Mutations in a nanobody directed at a peroxiredoxin

Target, peroxiredoxin from Ferroacidibacillus organovorans: MKTSVSWRGKRRFEAVAANGQTVVIDAKPDAGGEDAGPRPMELVLMGLCGCTGIDVSLILERMRITPQRIEITADGERAAEPPEYFTKISMTYIVDAPDVDVNKVLRAVKLSQEKYCSVSHSLRAEIVGTLIFNGETIPW

Starting nanobody: QVQLVESGGGLVQAGGSLRLSCAASGSIDFIDEMGWYRQAPGKQRELVAAIFLYDTIIYADSVKGRFTLSRDNAKNTVYLQMNSLKPEDTAVYYCNVDDFDSYWGQGTQVTVSS

The site lay on target helices, where nonpolar I54, L58, I59, M63, A108 and L111 were accompanied by Y116, acidic D55 and basic R62, K104, R107 and K115. All structures and binding effects described here came from computation rather than measurement. Numbering is sequential along each chain, not by an antibody scheme. Every mutation was in the binder, and each candidate was built on and compared with the reference, the best design up to that point.

1. L53K was computed to be strongly negative for binding. In CDR2, L53 had packed against target L58, I59 and Y116, with its backbone hydrogen-bonded to target R62 and Y116. The lysine variant had no reliable pose, plausibly because a positive charge suited neither the nonpolar patch nor the nearby arginine.

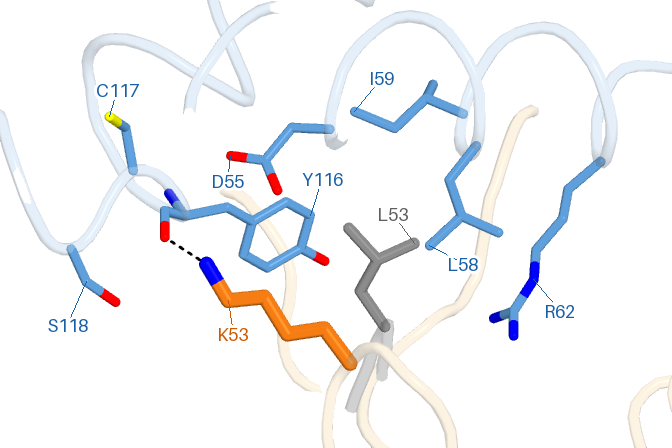
L53K near target L58, I59, R62 and Y116, with the old side chain gray, the new one orange and target residues blue. In every panel, a dashed line is a polar contact in that particular model; the discussion ignores those that don't recur across predictions.

2. Per the model, D98E probably enhanced recognition of the target. In CDR3, D98 had only grazed target K115, and the longer glutamate made no lasting contact. Elsewhere, binder D29 switched its salt bridge from target K104 to R107, and binder D32 gained a backbone hydrogen bond to target Y116, suggesting an indirect benefit. This candidate became the reference.

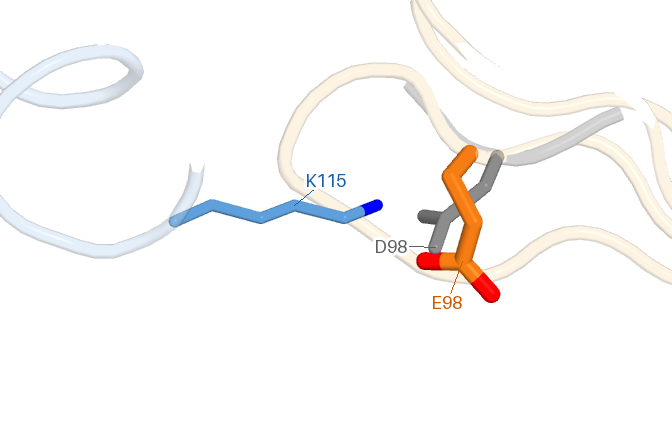
D98E beside target K115.

3. I58K+D99S made the nanobody a better predicted binder. Neither isoleucine nor lysine at CDR2 position 58 held a steady contact, while serine in CDR3 gave up the salt bridge from D99 to target R107. Binder D29 also lost its bridge to R107, and binder F52 its packing on target K115. However, binder D55 gained a salt bridge to target R62, and framework R71 no longer sat close to that like charge. Better electrostatics around R62 may have outweighed the losses, though neither mutation could be credited alone. Both were carried forward.

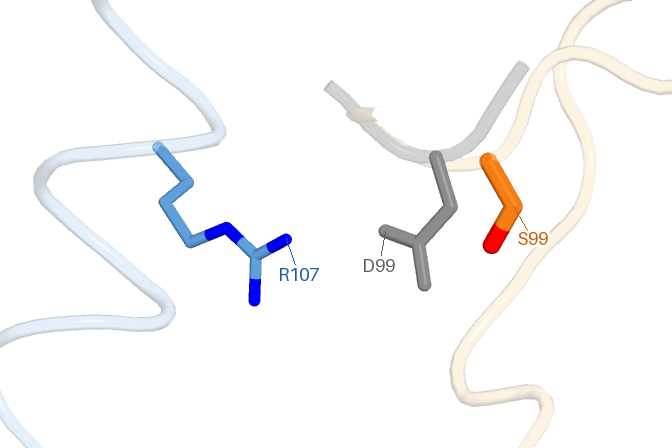
D99S beside target R107.

4. With F30M, the nanobody was expected to bind more tightly. In CDR1, F30 had packed on target I59, R62, M63 and L111. Methionine kept only R62 and M63, while neighboring binder D29 gained packing on M63. A flexible chain may have fitted more comfortably than a rigid ring, despite touching less of the target. This became the new reference.

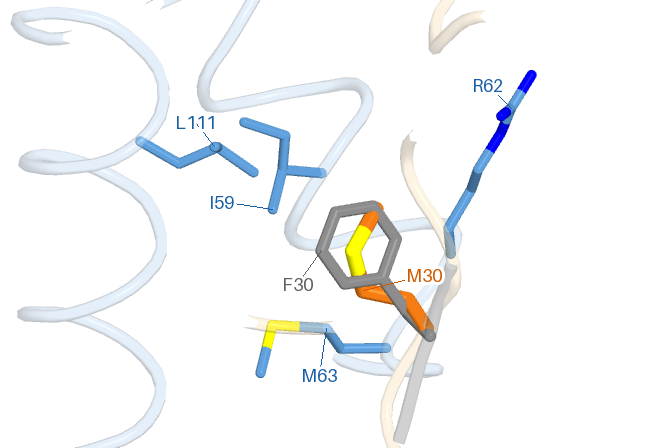
F30M among target I59, R62, M63 and L111.

5. Against that reference, F52W+L53E was computed to be highly unfavorable for binding. Binder F52 had only brushed target Y116, whereas L53 had rested on target L58, I59 and Y116. No dependable pose emerged. As with lysine, placing a charge on that nonpolar patch was a likely cause, although the bulkier tryptophan could have contributed.

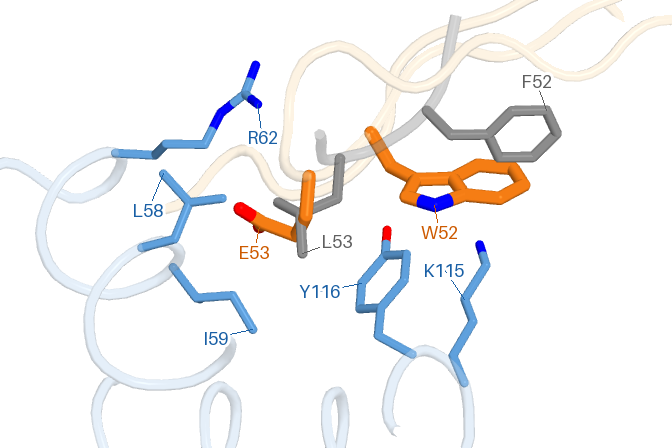
F52W+L53E near target L58, I59, R62, K115 and Y116.

6. According to the model, D101G probably left recognition intact. Neither aspartate nor glycine at this CDR3 position made steady contact with the target, consistent with a dispensable side chain. The reference was kept.

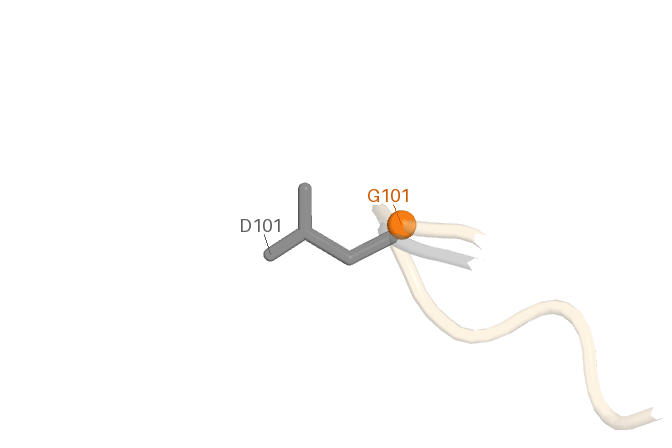
D101G, with no target residue close enough to be drawn.

7. D32F+L53W made predicted binding far worse. In CDR1, D32 had packed on target L111 and Y116, formed a salt bridge with K115 and hydrogen-bonded to Y116 through both side chain and backbone. Phenylalanine could not supply the side chain's polar bonds, and tryptophan may have crowded the space L53 had filled. The complex could not be modelled confidently, and the two effects could not be separated.

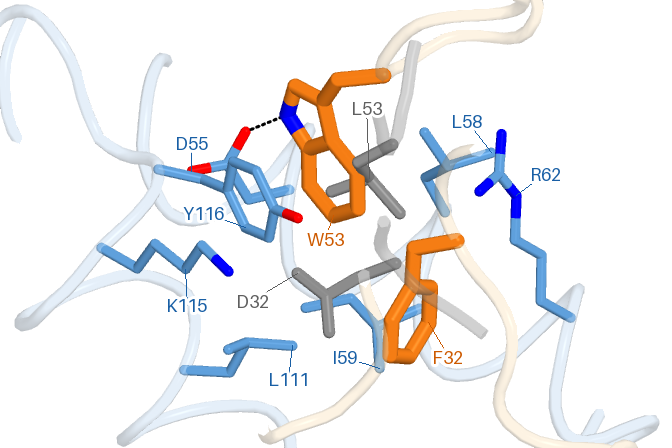
D32F+L53W near target L58, I59, L111, K115 and Y116.

8. The I31T candidate was expected to bind much more loosely. In CDR1, I31 had scarcely reached target R62, whereas threonine packed on target I59, R62 and M63. Meanwhile binder M30 lost its packing on R62 and M63, and binder D32 gained a salt bridge to target R107 but lost its backbone bond to Y116. The loop appeared to have shifted, suggesting that isoleucine had helped hold its neighbors in place.

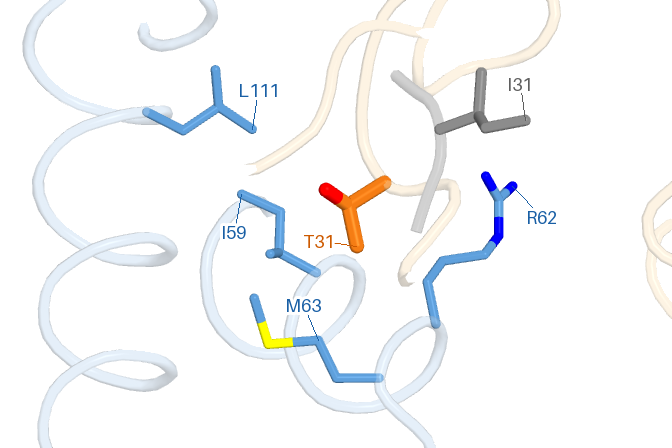
I31T near target I59, R62, M63 and L111.

9. F100P was computed to be negative for binding. In the reference, this CDR3 phenylalanine lay across target M63, R107 and L111, but proline reached only L111. Its small ring probably could not replace an aromatic face against the methionine and arginine side chains.

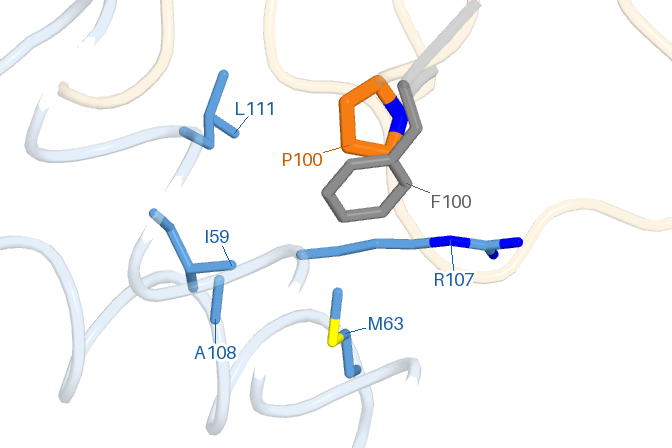
F100P near target M63, R107 and L111.

10. In the model, D32F+Y54L probably impaired recognition severely. In CDR2, Y54 had packed on target I54, D55 and L58 and hydrogen-bonded to the side chain and backbone of that aspartate. Leucine lacked the tyrosine's hydroxyl, and phenylalanine lacked the charge with which D32 had engaged target K115. No credible pose was found, and either change might have been responsible.

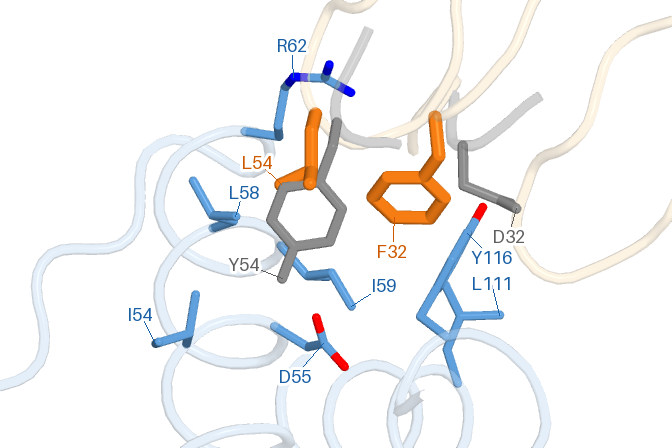
D32F+Y54L near target I54, D55, L58, L111 and Y116.

11. D32W made the nanobody a far poorer predicted binder. Tryptophan packed on target I59, M63 and L111 but lost the aspartate's bonds to K115 and Y116. Binder E33 took up packing and hydrogen bonding with Y116, while binder D29 and F100 lost packing on target M63 and L111, respectively. The new nonpolar contacts apparently could not replace the aspartate's polar anchoring.

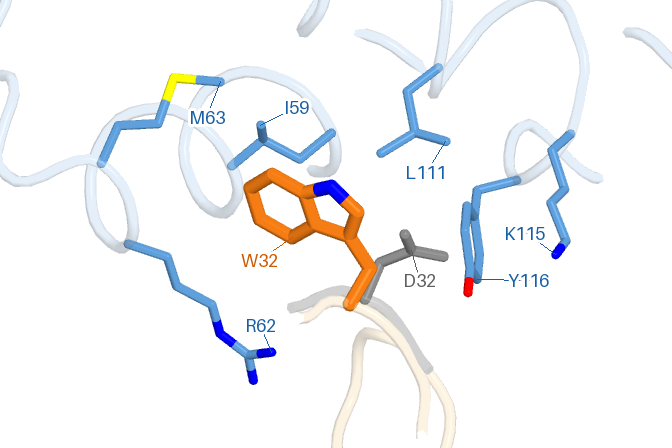
D32W among target I59, M63, L111, K115 and Y116.

12. With F52Y+Y54N, much weaker binding was expected. Binder position 52 stayed marginal, grazing target R62 instead of Y116. Asparagine only brushed target L58, losing the tyrosine's packing and its hydrogen bonds to target D55, and binder D29 lost its packing on target M63. The shorter reach at position 54 was the likelier cause, though this pair did not isolate it.

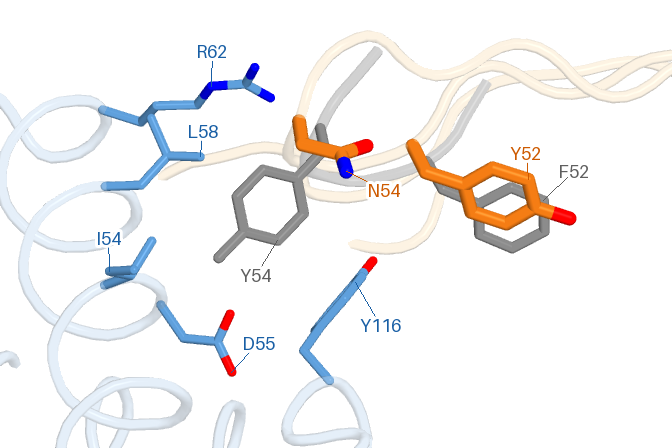
F52Y+Y54N near target I54, D55, L58, R62 and Y116.

13. The computed effect of D32G on binding was strongly negative. Glycine removed the side chain that had engaged target L111, K115 and Y116, and no reliable pose remained. Since both enlarging and removing it fared badly, the aspartate's own charge and hydrogen bonding probably mattered.

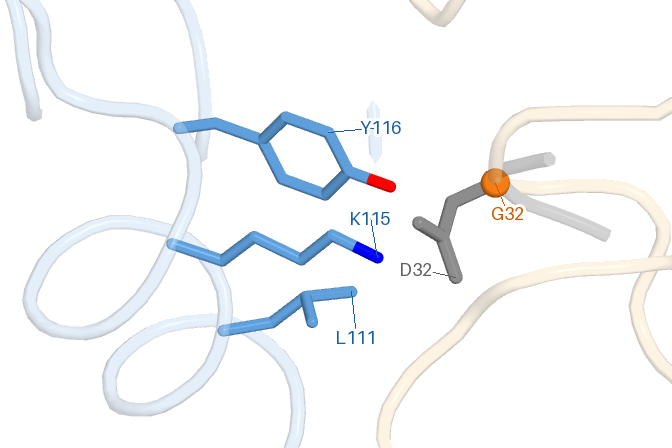
D32G near target L111, K115 and Y116.

14. Per the model, Y54S probably caused a large loss of recognition. Serine only skimmed target L58 and R62, and its hydroxyl made none of the tyrosine's bonds to target D55. Binder E33 gained a hydrogen bond to target Y116 and binder E98 a salt bridge to target K115, while binder D32 lost its backbone bond to Y116. A hydroxyl seemed of little use without a ring to position it and pack beside it.

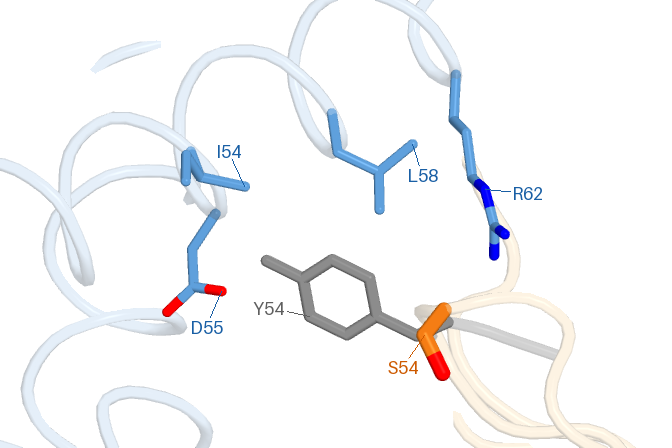
Y54S near target I54, D55, L58 and R62.

15. Y54W made predicted binding worse, though less drastically than serine had. Tryptophan retained packing on target I54 and L58 and a hydrogen bond to target D55, but lost the packing on that residue and the bond to its backbone. An aromatic hydrogen-bond donor thus seemed to preserve part of the tyrosine's role. The reference again stood.

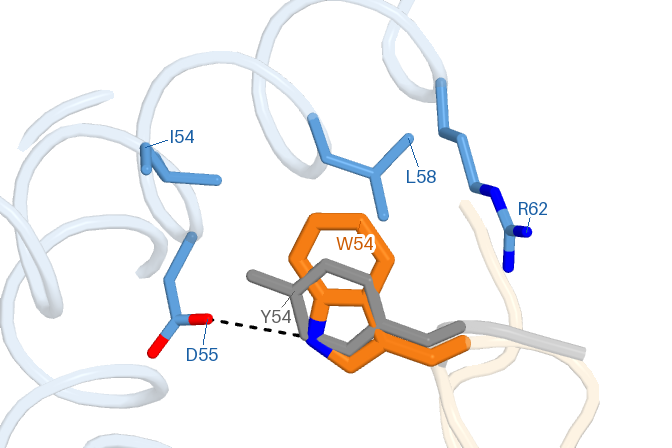
Y54W near target I54, D55, L58 and R62.

The best design overall was candidate 4, carrying F30M+I58K+D98E+D99S. It had a confidently modelled interface and was predicted to bind far better than the starting nanobody.

Final sequence: QVQLVESGGGLVQAGGSLRLSCAASGSIDMIDEMGWYRQAPGKQRELVAAIFLYDTIKYADSVKGRFTLSRDNAKNTVYLQMNSLKPEDTAVYYCNVESFDSYWGQGTQVTVSS

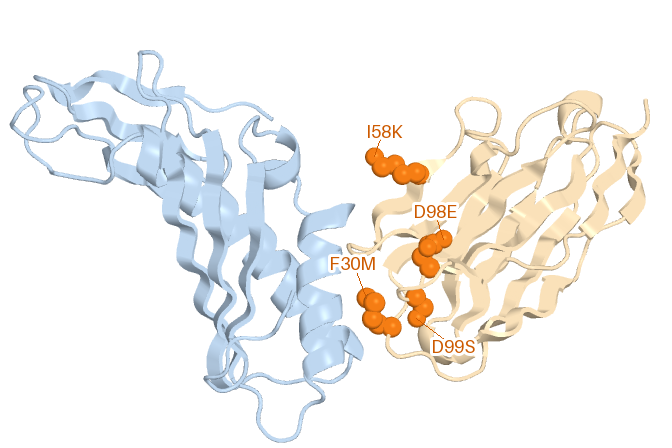
The final complex, with the target pale blue, the binder pale orange and side chains that differ from the start as orange spheres.

The predictions favored a binder that matched the target's basic residues with acids and covered its nonpolar patches with well-fitted side chains. Three binder positions appeared central: a small acid at 32 for target K115 and Y116, leucine at 53 against target L58, I59 and Y116, and tyrosine at 54 to pack on target I54 and L58 while hydrogen-bonding to target D55. Flexible methionine at binder position 30 and aromatic F100 flanked target M63, with I31 probably supporting CDR1. In the final model, binder D29 formed salt bridges with target K104 and R107, binder E33 with target K115, and binder D55 with target R62. The predictions argued against charge at binder position 53, aromatics or glycine at 32, smaller residues or tryptophan at 54, threonine at 31 and proline at 100. They left more room for change at binder positions 58, 98, 99 and 101, where the final design made no steady contact with the target.